Nanobody variants against a bacterial acylphosphatase

The starting design is a nanobody (VHH) modelled against acylphosphatase from Alphaproteobacteria, where it lies across a helix and the neighboring strands.

Target sequence: MSETRRVFRITVRGRVQGVGFRAFVAREAGRLALAGWARNCDDGAVEIVAAGPQGALQALVEAARRGPPAGRVDDLRAEETNEAALVERRGDLEF

Starting nanobody: QVQLVESGGGLVQAGGSLRLSCAASGFTSYFHMMAWFRRAPGKEREFVAAIWWLGDHTYYTDSVKGRFTISRDHAKNTVSLQMNSLRPEDTAVYYCARSSYVSIRGTSEEDYYWGQGTRVTVSA

In silico complex, binder last:
Amino acid sequence: MSETRRVFRITVRGRVQGVGFRAFVAREAGRLALAGWARNCDDGAVEIVAAGPQGALQALVEAARRGPPAGRVDDLRAEETNEAALVERRGDLEF
Amino acid sequence: QVQLVESGGGLVQAGGSLRLSCAASGFTSYFHMMAWFRRAPGKEREFVAAIWWLGDHTYYTDSVKGRFTISRDHAKNTVSLQMNSLRPEDTAVYYCARSSYVSIRGTSEEDYYWGQGTRVTVSA
């Protein structure tokens, strides 16, 4: 039952582009053995799609909520999605 | 089919306590928020408290901080609201609610599933 990997979509807003946010996320995702991508959105947000165990995904959400030192997260929304989101391949930085 | 069933409502004197419980069934994801809202007679439904199902983030409306505690039990798939130092203005129908997401703002009604409610009456 719980062996199926999960996929999260995380959207962060604030001072999140141009501050090393995507690289920070990729490093944290690597530590958590998560697969996915992160991209800068045209509206100023950073969008992250990640797949793996639910506990690791929750840890990535917590890391994204804090963000890198140079950034400021004003809003975050995270929701479960499906494998189709992974293949959208909109990201600048895969992990 | 998904269901939320509240219990624990009743009549209590001011200064007393009640513990509400909400049992969830039919949901397949643990990545969500659980919340309590309430509707007093003649008023709109208002946010009371919310908790991330995974993690330890909780949110409370100002009027209940220090008196109410939201908690969850993963094994029983329940969320609870411990209500202490109850006041007559806490009289309302209390609704359990579940989202399909988490957010750091925590309090939006949008995209929630709702229970039928449990009545709490606090007498002077």

Every structure and every effect on binding described here comes from computation, not experiment. Residues are numbered sequentially along each chain, without an antibody numbering scheme.

In the binder's CDR3 loop, Val102 and Ile104 form backbone-to-backbone hydrogen bonds with target Ala78 and Leu76. Nearby, Tyr101 rests on target Arg77 and Glu79, Arg105 hydrogen-bonds to the backbone of target Asp74, and Asp111 forms a salt bridge with target Arg77. CDR2 meets the helix through Trp52, Leu54 and His57, while CDR1 contributes Ser29, Tyr30 and Phe31. Each candidate is compared with its parent, the best design so far, and all mutations are in the binder.

Q: What happens when Phe31 in CDR1 changes to Asn?

A: Predicted binding is essentially unchanged, and the parent stays. Phe31 touches target Phe8, Val61 and Ala78. Asn keeps the Phe8 contact and hydrogen-bonds to the Ala78 backbone, which may offset the lost nonpolar packing.

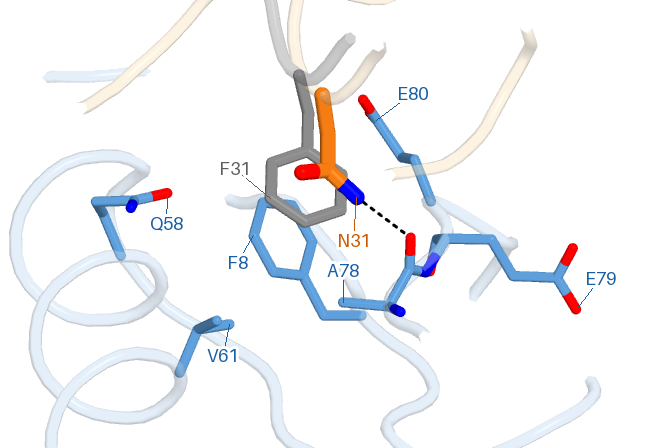
Phe31 to Asn near target Phe8, Val61 and Ala78, with the old side chain gray, the new one orange and target residues blue. Here and below, any dashes link polar atoms that lie close in one sampled model; some don't hold up in repeat predictions, and the text doesn't count them.

Q: How do Tyr30 to Ser and His57 to Ser fare together?

A: The candidate ranks far lower. In the parent, Tyr30 lies against target Gln54, while His57 hydrogen-bonds to target Glu62 and touches Arg65. Serines may be too short to replace both rings, but there is no reliable pose to inspect, and neither mutation can be singled out.

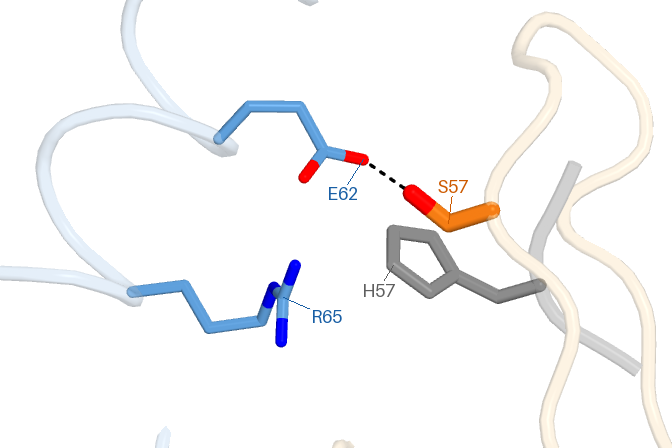
His57 to Ser beside target Glu62 and Arg65.

Q: What does Trp52 to Tyr do in CDR2?

A: Predicted affinity is much lower. Trp52 covers Val61 on the target helix, and with Tyr the complex cannot be modelled confidently. The smaller, more polar ring may cover this nonpolar spot less well.

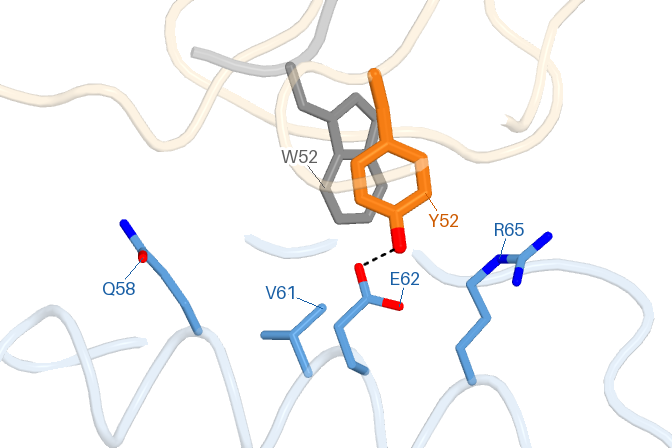
Trp52 to Tyr with target Gln58, Val61, Glu62 and Arg65.

Q: And Trp52 to Ile?

A: Computed binding drops sharply, and the binder's placement is uncertain. Ile is nonpolar but lacks the broad indole ring, suggesting that hydrophobicity alone is not enough opposite target Val61.

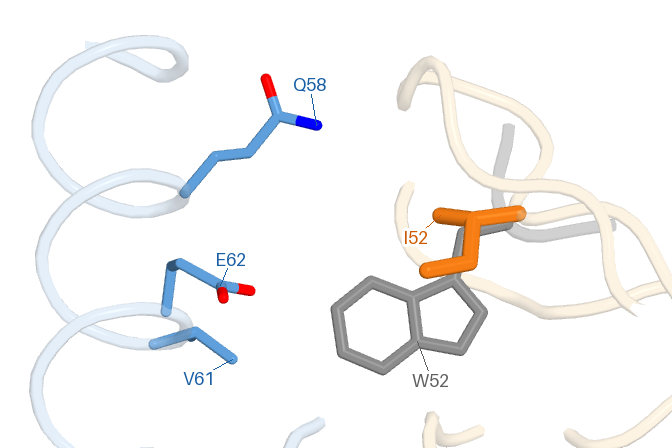
Trp52 to Ile near target Gln58, Val61 and Glu62.

Q: What comes of Phe31 to Leu?

A: This is predicted to boost binding greatly, and the candidate becomes the parent. Leu retains contact with target Phe8 and Ala78, leaves Val61 and reaches Glu79. Its branched nonpolar side chain may fit against these strands better than a flat ring does.

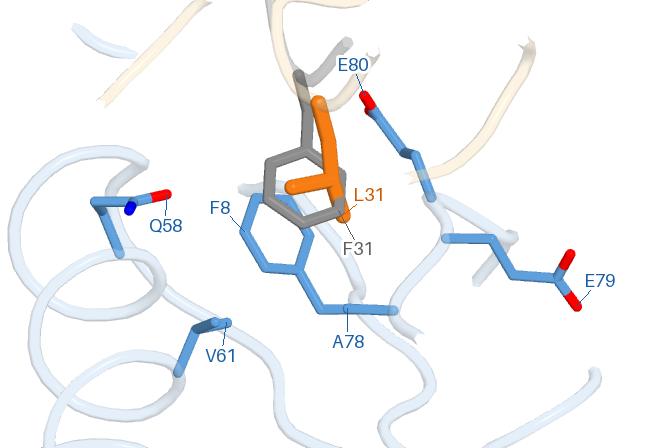
Phe31 to Leu among target Phe8, Val61, Ala78 and Glu79.

Q: How does Val102 to Leu in CDR3 compare?

A: It ranks far below the parent and yields no dependable pose. Val102 both touches target Ala78 and pairs with its backbone. Valine's compact, beta-branched shape favors an extended strand, so Leu may disturb that pairing.

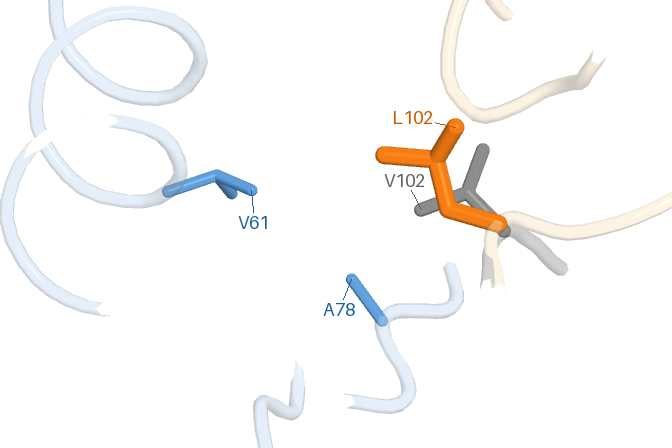
Val102 to Leu near target Val61 and Ala78.

Q: What about Trp52 to Phe together with Leu54 to Ser?

A: Predicted binding is greatly reduced. The parent's Trp52 meets target Val61, and its Leu54 meets target Gln54 and Gln58. Shrinking both plausibly loosens CDR2's hold on the helix, though the new contacts are uncertain and the two effects are not separated.

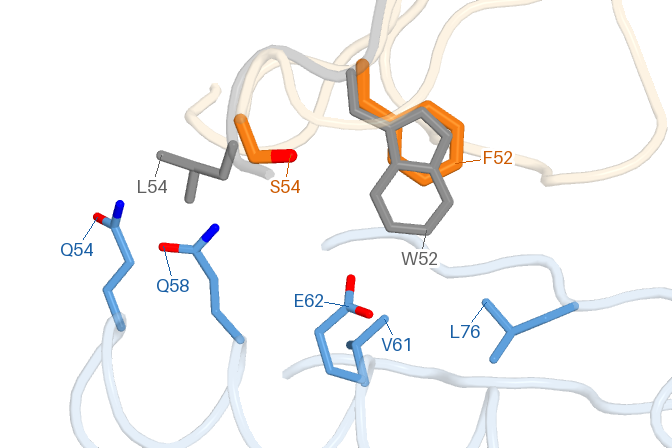
Trp52 to Phe and Leu54 to Ser with target Gln54, Gln58 and Val61.

Q: What follows from Ser103 to Tyr in CDR3?

A: Computed binding goes down steeply. Ser103 only grazes target Asp75, Leu76 and Arg77, and Tyr grazes just the latter two. So small a contact change does not explain the loss, though a bulky ring might strain the backbone pairing on either side.

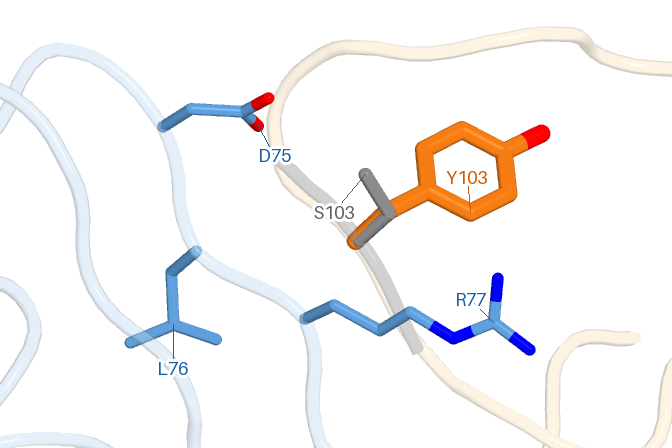
Ser103 to Tyr alongside target Asp75, Leu76 and Arg77.

Q: How does Leu31 to Phe fare with His57 to Ser?

A: Predicted affinity is far lower, with no trustworthy model of the complex. The pair replaces the Leu lying on target Phe8, Ala78 and Glu79 and the His bonded to target Glu62. Phe31 already ranks far below Leu, so the cost of Ser57 remains unclear.

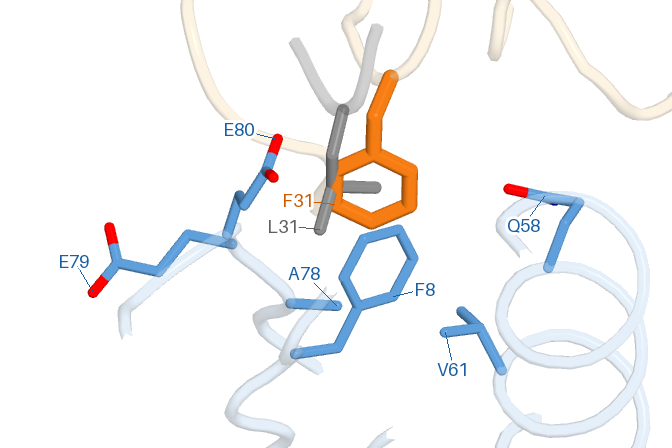
Leu31 to Phe near target Phe8, Ala78 and Glu79.

Q: What is the effect of Tyr101 to Glu in CDR3?

A: It is predicted to diminish binding severely, and the pose is in doubt. Tyr101 spans target Arg77 and Glu79. Glu could in principle pair with the arginine, but losing the ring and bringing a negative charge near Glu79 may outweigh that.

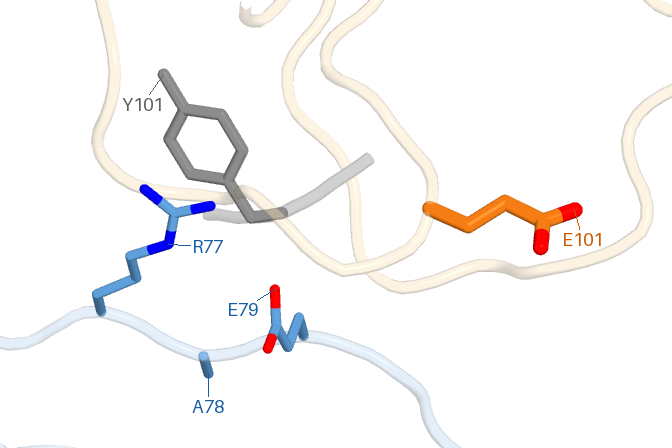
Tyr101 to Glu, laid onto the parent's pose, with target Arg77, Ala78 and Glu79.

Q: What does Trp52 to Phe do by itself?

A: The candidate ranks much lower even with Leu54 intact, and cannot be placed reliably. Phe lacks the hydroxyl of Tyr yet also fares poorly, which points to the size or shape of the indole as what matters at target Val61.

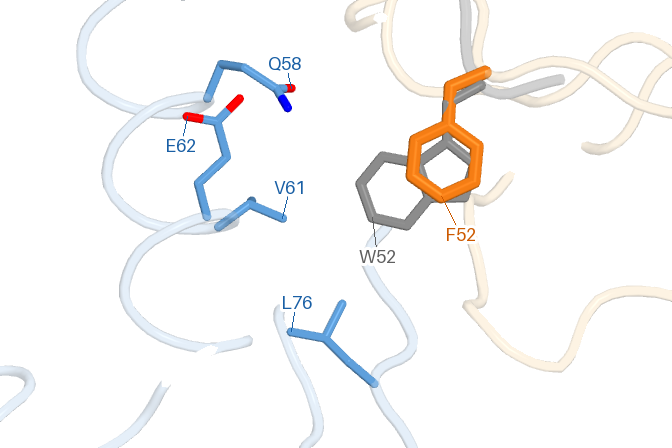
Trp52 to Phe with target Gln58, Val61, Glu62 and Leu76.

Q: How about Leu31 to His?

A: Predicted binding is strongly reduced. His touches target Phe8 and Ala78 but not Glu79. Elsewhere, binder Tyr30 gains target Arg6, and binder Leu54 loses target Gln54. A polar ring seems to suit this site less well than Leu does.

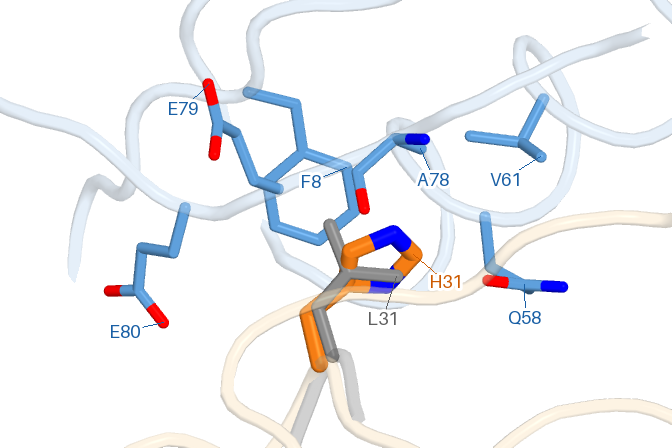
Leu31 to His beside target Phe8, Ala78 and Glu79.

Q: What happens with Val102 to Trp?

A: Computed binding falls a long way, and no clear pose emerges. Trp is probably too bulky for a position where the binder's backbone must lie close to target Ala78.

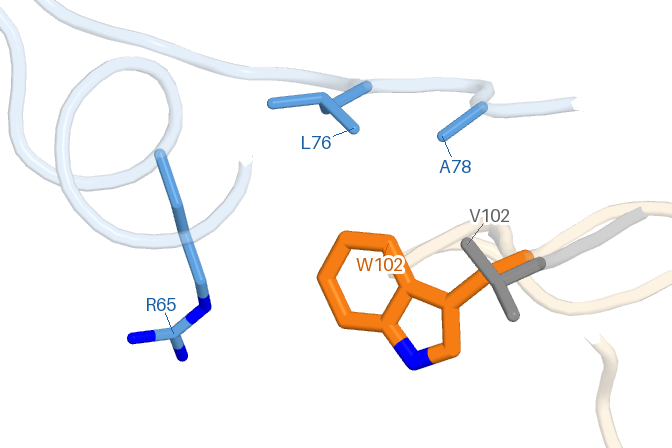
Val102 to Trp near target Arg65, Leu76 and Ala78.

Q: What do Ser100 to Asn and Gly106 to Pro do together in CDR3?

A: Predicted binding is improved, and both are carried forward. Binder residue 100 only brushes target Glu79 and Glu80 before and after, and residue 106 has no lasting target contact, so contacts do not explain the gain. Pro may stiffen the loop, but either mutation could be responsible.

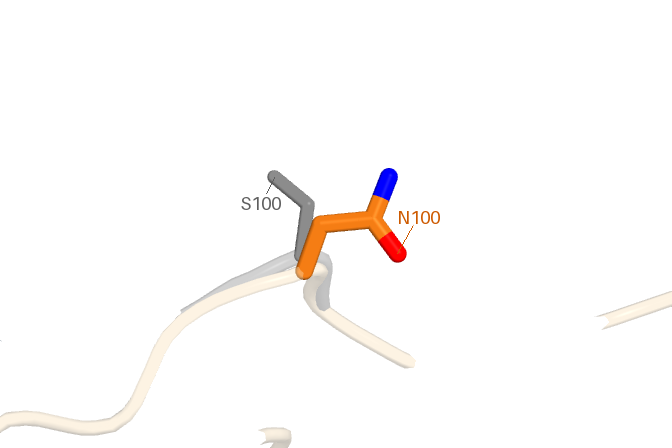
Ser100 to Asn, with no target residue close enough to draw.

Q: How does Val102 to Asp fare?

A: Predicted affinity is much lower, and the binding geometry is unresolved. Asp would put a charge against nonpolar target Ala78 and is a poor strand former, so it may undermine both the packing and the backbone bond of Val.

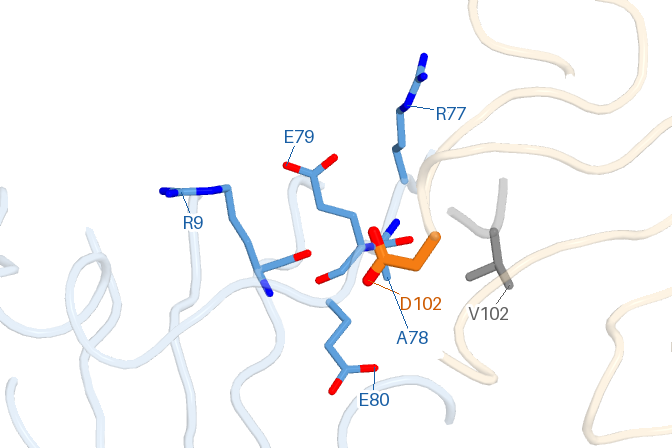
Val102 to Asp, laid onto the parent's pose, with target Arg77, Ala78 and Glu79.

Q: What results from Trp52 to Leu?

A: The candidate ranks far lower. Leu loses target Val61 and finds no stable partner. Binder Leu54 shifts from target Gln54 to Val61, while His57 and Val102 lose their packing on target Glu62 and Ala78. New contacts from Tyr30 to target Phe8 and from Tyr59 to target Arg65 apparently cannot compensate.

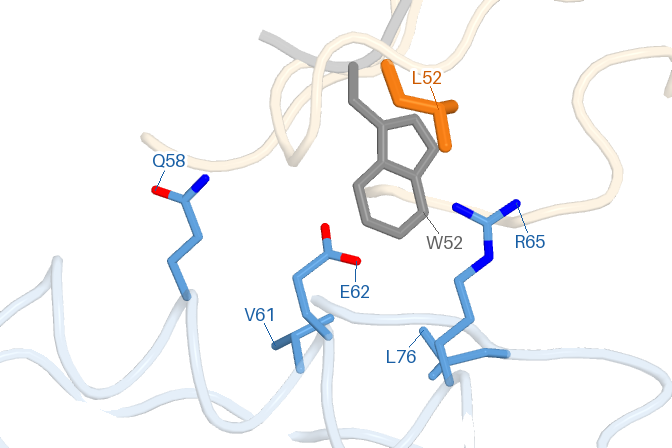
Trp52 to Leu with target Gln58, Val61, Glu62 and Arg65.

Q: What about His57 to Tyr in CDR2?

A: Predicted binding is about the same, so His stays. Tyr keeps the contact with target Arg65 but gives up Glu62 and its hydrogen bond. Meanwhile, Trp52 reaches target Leu76 and Leu54 gains a backbone hydrogen bond to target Gln58, perhaps balancing the loss.

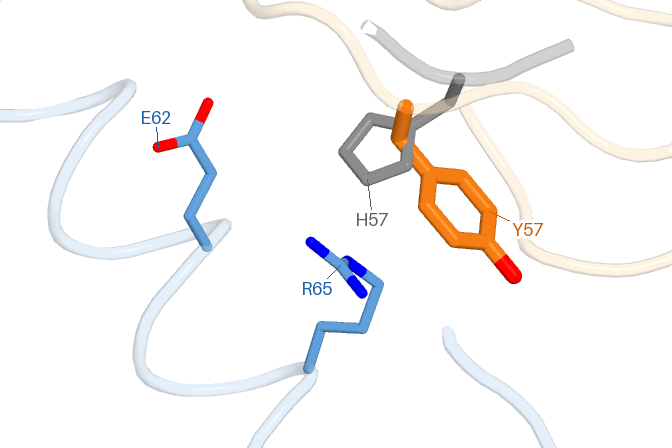
His57 to Tyr beside target Glu62 and Arg65.

Q: How do Tyr30 to Ser and Leu31 to Phe combine in CDR1?

A: Computed binding goes down. Ser30 hydrogen-bonds to target Gln54 in place of the ring's packing, and Phe31 touches the same residues as Leu. In CDR2, Trp52 gains target Leu76, but Leu54 loses target Gln54 and His57 loses target Glu62. The cost may therefore lie partly outside the mutated loop.

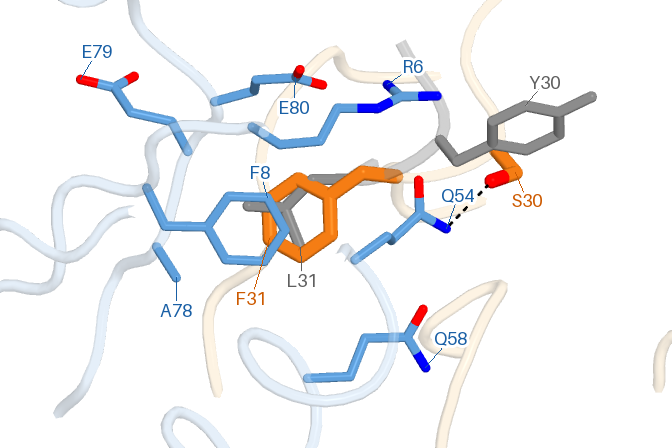
Tyr30 to Ser and Leu31 to Phe with target Phe8, Gln54, Ala78 and Glu79.

Q: What does Asp111 to Gly do in CDR3?

A: Predicted affinity is higher, and the mutation is kept. The salt bridge to target Arg77 disappears and Gly makes no persistent contact, so the contacts at this position do not account for the gain. Glycine's flexibility might let the loop settle more comfortably.

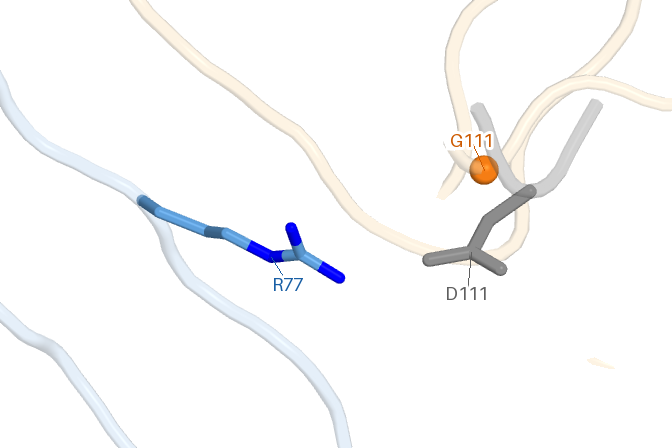
Asp111 to Gly near target Arg77.

The best design overall carries Phe31 to Leu, Ser100 to Asn, Gly106 to Pro and Asp111 to Gly. It ranks far above the start, and its interface is modelled with confidence.

Final sequence: QVQLVESGGGLVQAGGSLRLSCAASGFTSYLHMMAWFRRAPGKEREFVAAIWWLGDHTYYTDSVKGRFTISRDHAKNTVSLQMNSLRPEDTAVYYCARSNYVSIRPTSEEGYYWGQGTRVTVSA

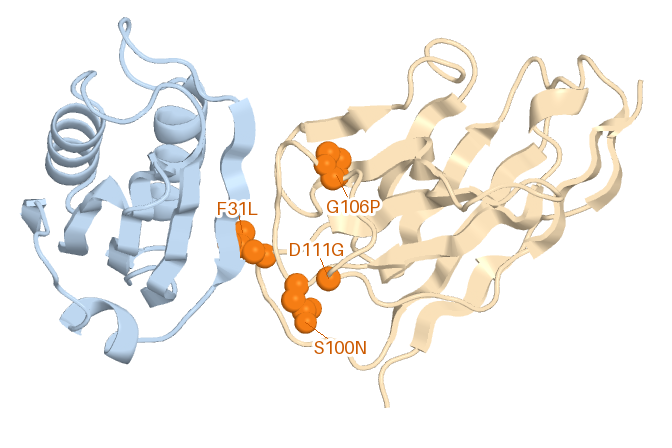
The whole final complex, with the target pale blue, the binder pale orange and side chains that differ from the start as orange spheres.

Against this target, the predictions favor a CDR3 that runs along the strand from target Asp74 to Glu79. In the final design, binder Val102 and Ile104 pair with its backbone, Ser103 and Arg105 add hydrogen bonds, and Tyr101 lies across target Arg77 and Glu79. Beside this, they favor aliphatic Leu31 against target Phe8, Ala78 and Glu79, and the large ring of Trp52 over target Val61. Binder Tyr30 covers target Arg6, Phe8 and Gln54, though it is never varied alone, and position 57 accepts His or Tyr.

In the binder, the predictions argue against smaller side chains at 52, larger or acidic ones at 102, a bulky ring at 103, Glu at 101, and rings or polar groups in place of Leu31. They also suggest that a salt bridge to target Arg77 is dispensable, and that CDR3 residues with little target contact can still affect predicted binding.